User: Which surface does this nanobody cover on its target, a Fur family transcriptional regulator from Siphonobacter?

Target: MHSINHRIDAYCMERGIRKSIKRNQVATVLERIHESMDAEQVWLLLKKNHFQISIGAVYQALNWLVEHGFVEKQIQSDRKFIYQLSSSELNTSSVSGNEHSL

Starting nanobody: QVQLVEYGGGSVQAGGYLRLSCVASGSTFSIYVFGWYRQAPGKERELVASISTGGRTKYADSVKGRFTISRDNAKNTVYLQMNSLKPEDTAVYYCAALNIYNLTKYYWGQGTQVTVSS

This is the structural model for those sequences.
Amino acid sequence: MHSINHRIDAYCMERGIRKSIKRNQVATVLERIHESMDAEQVWLLLKKNHFQISIGAVYQALNWLVEHGFVEKQIQSDRKFIYQLSSSELNTSSVSGNEHSL
Amino acid sequence: QVQLVEYGGGSVQAGGYLRLSCVASGSTFSIYVFGWYRQAPGKERELVASISTGGRTKYADSVKGRFTISRDNAKNTVYLQMNSLKPEDTAVYYCAALNIYNLTKYYWGQGTQVTVSS
Repeated sequence: MHSINHRIDAYCMERGIRKSIKRNQVATVLERIHESMDAEQVWLLLKKNHFQISIGAVYQALNWLVEHGFVEKQIQSDRKFIYQLSSSELNTSSVSGNEHSL
Repeated sequence: QVQLVEYGGGSVQAGGYLRLSCVASGSTFSIYVFGWYRQAPGKERELVASISTGGRTKYADSVKGRFTISRDNAKNTVYLQMNSLKPEDTAVYYCAALNIYNLTKYYWGQGTQVTVSS
């Protein structure tokens, strides 16, 4: 079983897309927290986890992940978007012994 | 630095049930994602079930419909209800915790043996 980041990296390699550390960091938060979150919540959790990332970079990463099918975006009633791993990625989140995906 | 202690392991015949408990102490329970992992002899440790801070659950395909993870924040305890047990469920079961503010550090209990005989 492979982490979300392993799957994103494989996807990018197959298509000749440049890897992005920031994109992978955003995906890791969504995978490990396993909650629907808005962009500001993702950004705060990354900062609290000692990653240097701007809110703009978080939006860019989320938009890419949505565009490429890794993340689902939903409208909240107060005109904010929430994000979570797509249902196909949630069902495949088991890991090998060296990766601690909860 | 949360400490985790598992309870409830034992031996049971196929088709039986067990309920595991994981009691957490030494830290604020509500900021942790919890999971149950298992490891059979000669096999890699695998995720069985996890539960987020908000109560969202995730299950390995091999246990869906048979196992239920839950958490009781008032008792600082995570449960794994295991029904319709099969010999293939025989393993050491470990409770794991992940602090949402330190995603690189996992905490583990000592494990509890579950043995399912045919």

Reply: It covers a helical patch and an adjoining loop. With each chain numbered sequentially, rather than by an antibody scheme, binder CDR3 lies against target Val29, Arg32, Ile33, Leu45, Lys48 and Asn49. CDR2 meets the target loop of His34, Glu35 and Ser36 and reaches target Gln84. All structures and outcomes here are computed from models of the interface, not measured.

User: What does Tyr106Ala in CDR3 do in the first round?

Reply: The modelled interface deteriorates sharply. Binder Tyr106 only grazes target Arg32, yet with alanine the nanobody has no reliable placement. That light contact does not explain so large a loss.

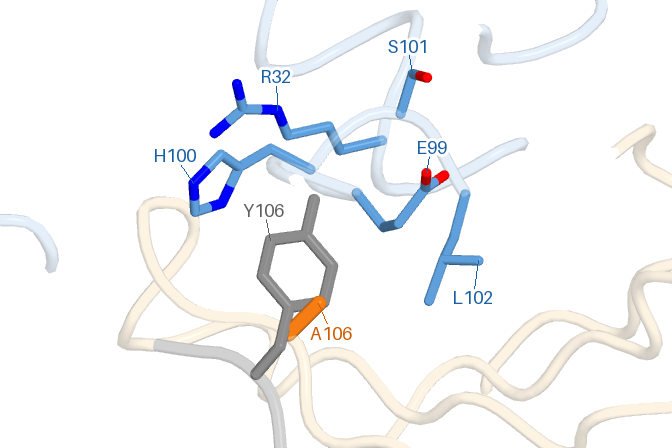
Tyr106Ala near target Arg32 and His100, with the old side chain gray, the new one orange and target residues blue. In every panel, a dashed line is a polar contact in that particular model; the text follows the consensus of the predictions, so the two can differ.

User: And Ile100Met, also in CDR3?

Reply: It ranks far lower than the starting design. Binder Ile100 rests on target Ile33 while its backbone hydrogen-bonds to target Asn49. Methionine leaves the binding mode uncertain, perhaps because a flexible chain cannot stand in for a compact, branched one.

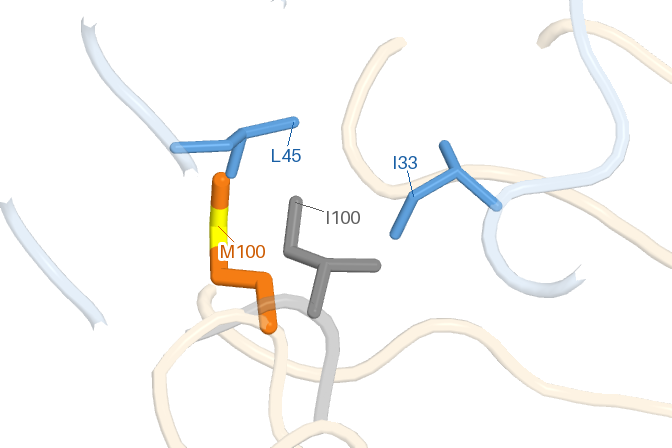
Ile100Met with target Ile33 and Leu45.

User: What about Asn102Ile in the same loop?

Reply: Predicted affinity decreases. The backbone hydrogen bond from binder Asn102 to target Asn49 gives way to a faint contact, and binder Leu103 loses its packing against target Val29. Isoleucine may distort the loop.

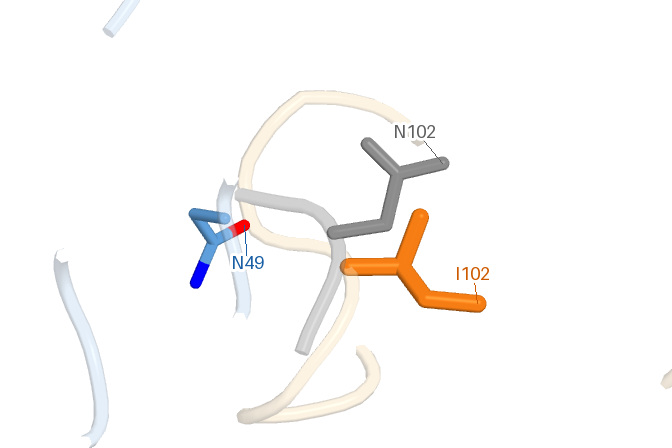
Asn102Ile beside target Asn49.

User: How does Gly54Arg in CDR2 fare?

Reply: The modelled interface improves, and this becomes the running best. Arginine keeps glycine's backbone hydrogen bond to target Glu35 and adds packing against that residue. The opposite charges may help, although no salt bridge is modelled.

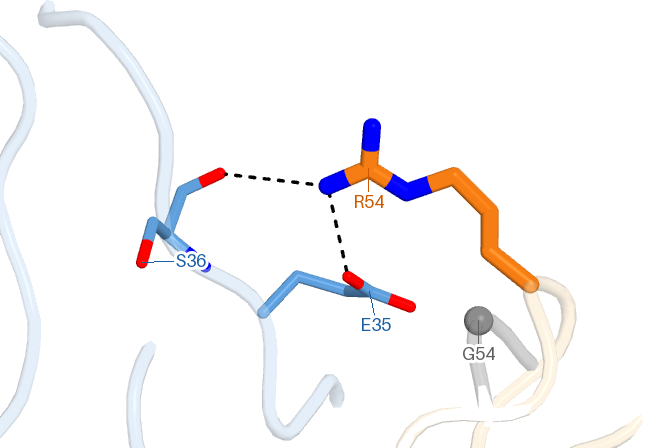
Gly54Arg with target Glu35 and Ser36.

User: What happens with Ser52His nearby?

Reply: It is predicted to be strongly deleterious. Binder Ser52 sits against target Glu35 and hydrogen-bonds to it, whereas histidine yields no dependable model of the complex. The ring is probably too bulky here.

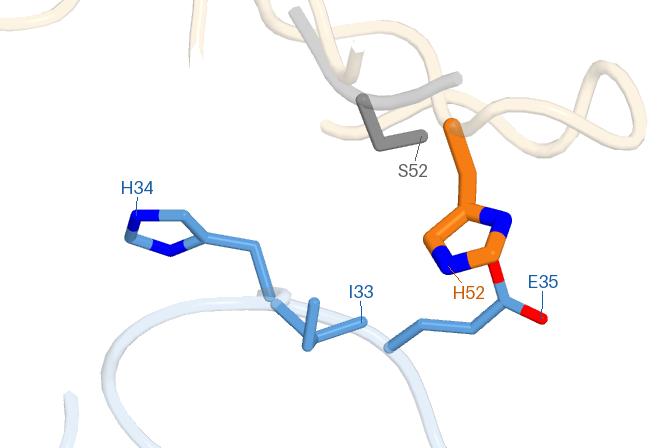
Ser52His near target Ile33, His34 and Glu35.

User: And Arg54Ile?

Reply: It underperforms the running best in silico. Isoleucine still contacts target Glu35, but the backbone hydrogen bond disappears. Glycine offers the bond and isoleucine the packing, so arginine may lead because it supplies both at this stage.

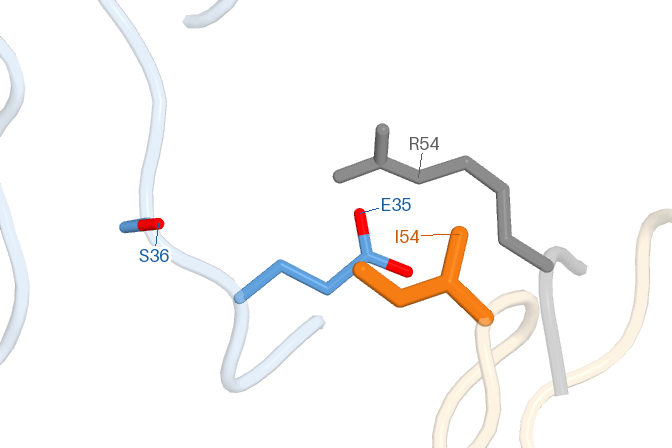
Arg54Ile beside target Glu35 and Ser36.

User: What does Tyr59Thr in CDR2 change?

Reply: It is predicted to be neutral, and tyrosine stays. The nanobody shifts on the target, but neither residue makes a lasting contact, which may explain the tolerance.

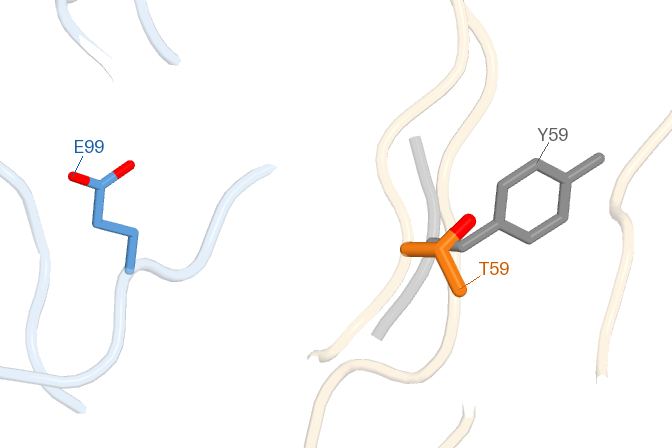
Tyr59Thr with target Glu99.

User: How about Tyr106Ile?

Reply: This mutation ranks lower. A glancing contact with target Arg32 is exchanged for one with target His100, while binder Leu103 gains packing on target Arg32. These changes leave the decline unexplained.

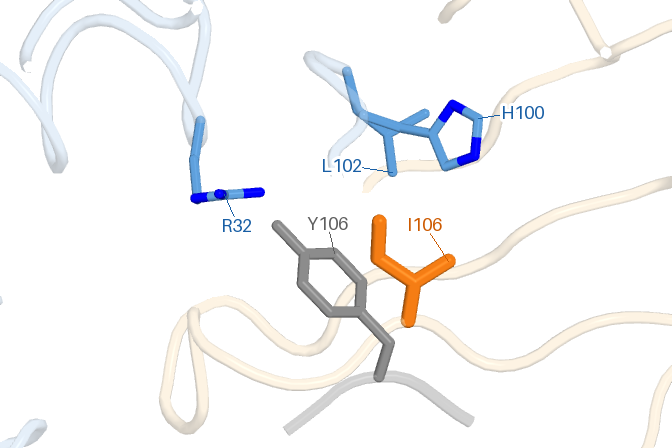
Tyr106Ile near target Arg32, His100 and Leu102.

User: What comes of Leu98Asn in CDR3?

Reply: Predicted affinity decreases steeply. Binder Leu98 lies against target Arg32, and with asparagine the complex cannot be modelled with confidence. Arginine has a hydrocarbon stem, which plausibly suits leucine better than a short polar amide.

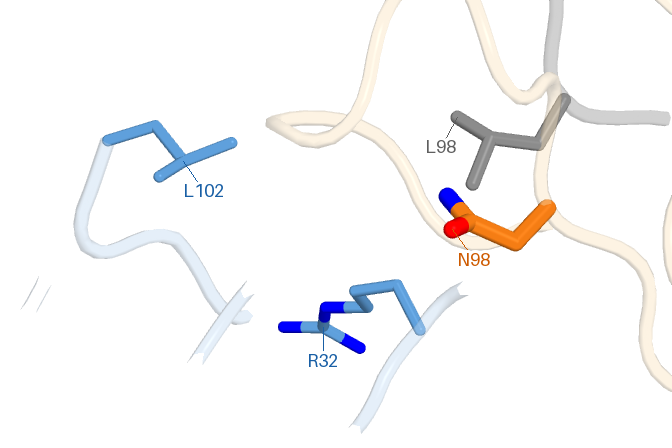
Leu98Asn with target Arg32 and Leu102.

User: And Ser50Val in CDR2?

Reply: It outperforms the running best in silico and is carried forward. Serine hardly reaches target His34, while valine packs against it. The branched, nonpolar side chain probably gives the histidine ring more surface to rest on.

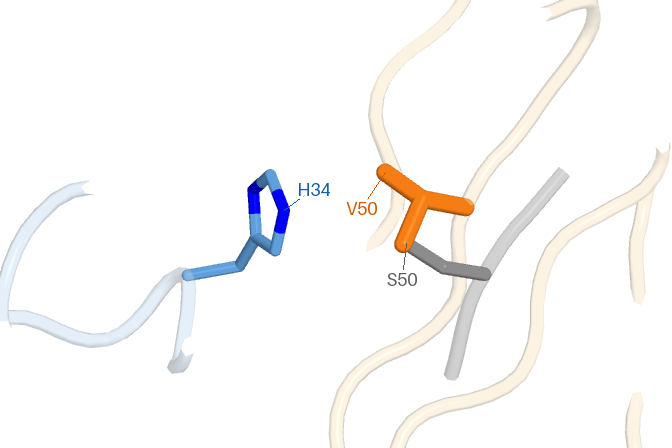
Ser50Val beside target His34.

User: What does Val33His do in CDR1?

Reply: The modelled interface deteriorates severely. Binder Val33 makes a hydrophobic contact with target Ile33, and no trustworthy arrangement emerges with histidine. A larger, more polar residue likely fits that spot poorly.

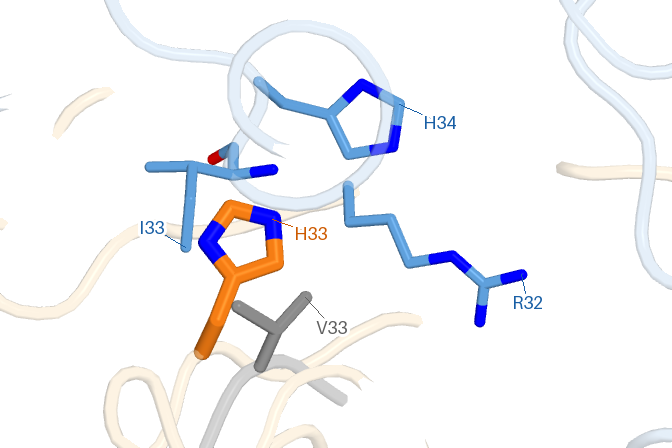
Val33His near target Arg32, Ile33 and His34.

User: How does the round with Leu103Ile in CDR3 go?

Reply: Predicted affinity increases, giving a new running best. Like leucine, isoleucine contacts target Val29 and Asn49 and makes backbone hydrogen bonds to target Arg32 and Asn49. The nanobody repositions, and the side chain now also meets target Thr28 and Phe51. Moving the branch point seems to fit the same nonpolar volume more closely to this surface.

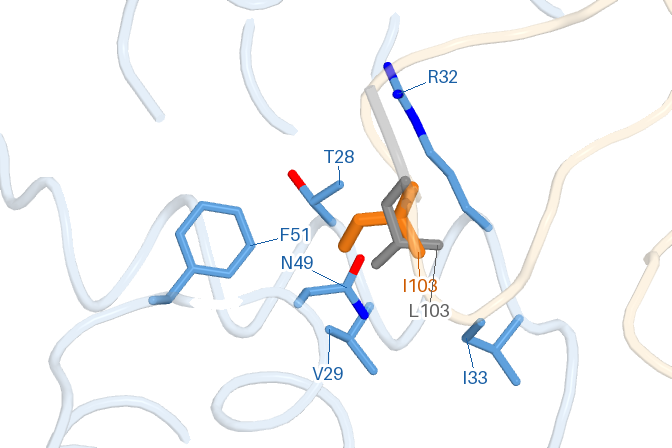
Leu103Ile among target Thr28, Val29, Arg32, Asn49 and Phe51.

User: What about Leu98Gln?

Reply: It ranks far lower. Glutamine keeps leucine's contact with target Arg32, and binder Thr104 gains one with target Leu102. The contacts alone do not account for the drop, though partly burying a polar amide could be costly.

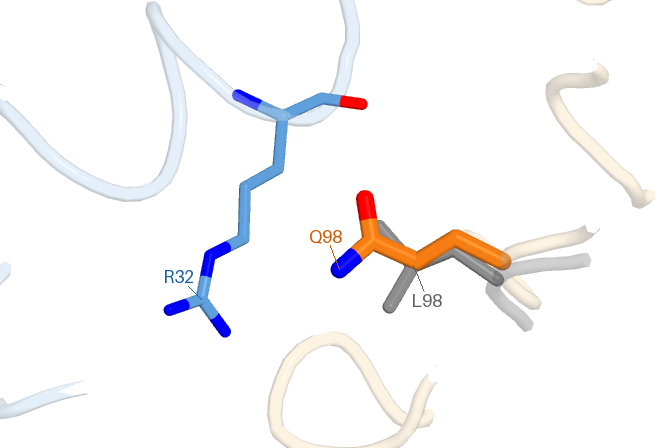
Leu98Gln beside target Arg32.

User: And Leu98Asn again, now alongside Val50 and Ile103?

Reply: It underperforms in silico, though less severely than before. This time asparagine settles against target Arg32, as does binder Ile103, and binder Thr104 gains packing and a backbone-to-backbone hydrogen bond with target Glu99. Both amides trail leucine despite added contacts, suggesting that nonpolar character matters here.

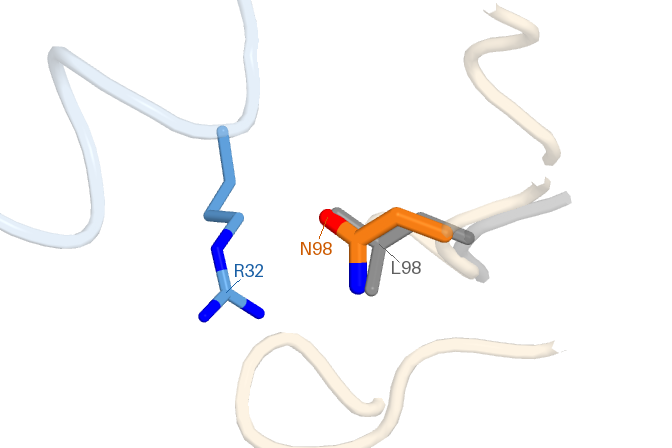
Leu98Asn with target Arg32.

User: What is the effect of Tyr59Arg?

Reply: Predicted affinity is essentially unchanged, so the running best stands. Binder Tyr59 now brushes target Leu90, while arginine finds no consistent partner. As with threonine, the position appears peripheral.

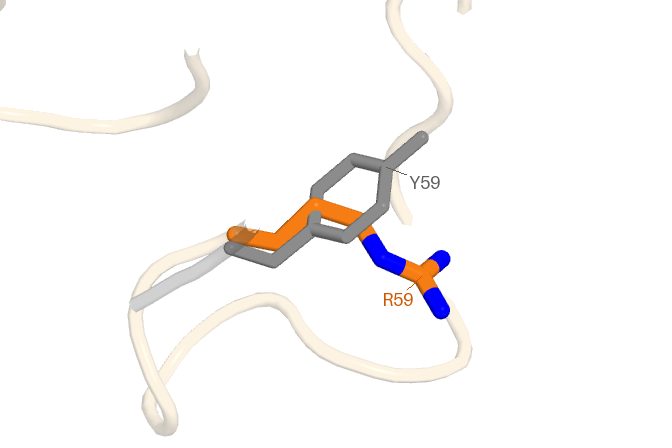
Tyr59Arg, with no target residue near enough to draw.

User: How does Tyr101Trp in CDR3 compare?

Reply: It is predicted to be deleterious. Both rings lie against target Leu45 and Lys48, so the contacts offer no clear cause. The larger indole may fit less well, or the tyrosine hydroxyl may be missed.

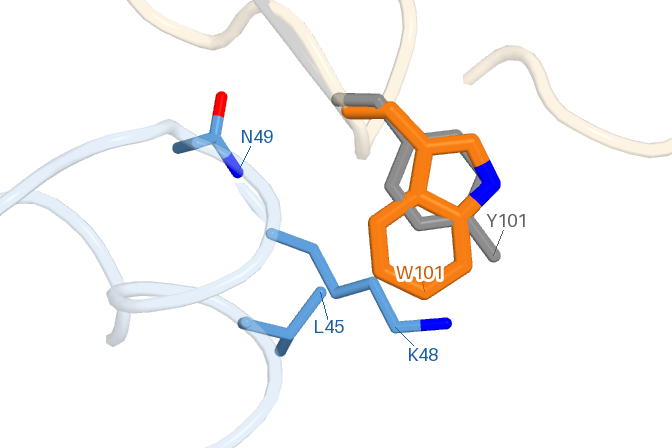
Tyr101Trp near target Leu45, Lys48 and Asn49.

User: And Tyr106Asp?

Reply: The modelled interface deteriorates. Binder Tyr106 by now packs against target Arg32, and aspartate replaces that contact with a salt bridge. Binder Tyr37 also gains a hydrogen bond to the backbone of target Ser101 and packing on target Leu102. Since alanine and isoleucine also fall short, the aromatic ring may provide support that these gains cannot replace.

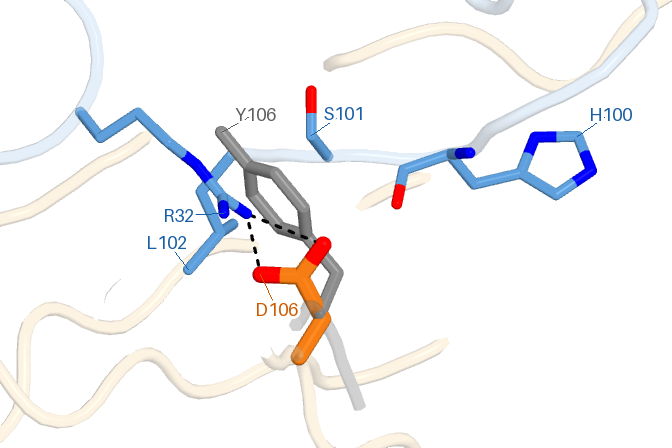
Tyr106Asp with target Arg32, Ser101 and Leu102.

User: What does Ser52Thr do?

Reply: It ranks about level with the running best and is not kept. Threonine preserves serine's hydrogen bond to target Glu35 and its packing on target His34 and Glu35. Binder Lys58 gains contact with target His34, but binder Val33 loses target Ile33, and binder Arg56 loses its hydrogen bond to target Gln84. Unlike histidine, either small hydroxyl residue seems to fit.

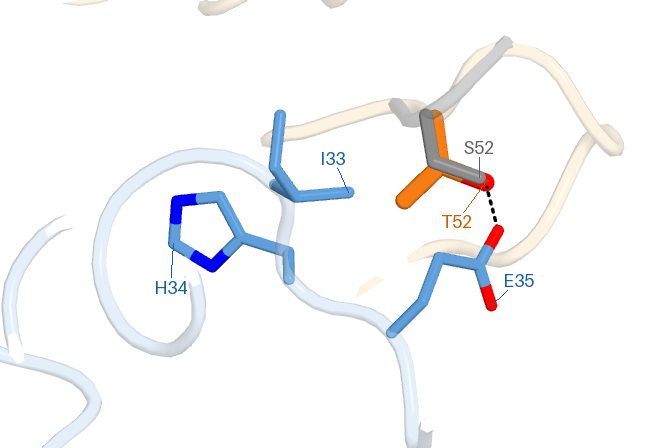
Ser52Thr near target Ile33, His34 and Glu35.

User: Which design is best overall?

Reply: The one carrying Ser50Val, Gly54Arg and Leu103Ile ranks far higher than the start, and its interface is predicted with confidence.

Final nanobody: QVQLVEYGGGSVQAGGYLRLSCVASGSTFSIYVFGWYRQAPGKERELVAVISTRGRTKYADSVKGRFTISRDNAKNTVYLQMNSLKPEDTAVYYCAALNIYNITKYYWGQGTQVTVSS

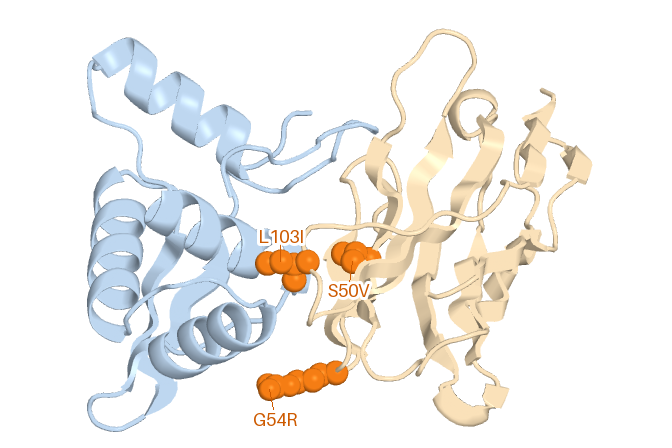
The whole final complex, with the target pale blue, the binder pale orange and the side chains that differ from the start as orange spheres.

User: What does this target want from a binder?

Reply: On the helices, the predictions favor closely fitted nonpolar side chains. Binder Ile103 sits against target Thr28, Val29 and Phe51, binder Val33 and Ile100 against target Ile33, and binder Leu98 against target Arg32. Tyrosine is preferred at binder position 101, over target Leu45 and Lys48, and at 106, beside target Arg32. The CDR3 backbone adds hydrogen bonds to target Arg32 and Asn49.

Along the target loop, they favor binder Val50 on target His34, with a small hydroxyl residue at binder position 52 and arginine at 54 meeting target Glu35. In the final model, binder Arg54 contributes packing without its earlier backbone bond. Binder Arg56 hydrogen-bonds to target Ser36 and Gln84, though no mutation tests it.

The predictions argue against polar amides at binder position 98, histidine at 33 or 52, methionine at 100, tryptophan at 101, isoleucine at 54 or 102, and giving up the ring at 106, even for a salt bridge.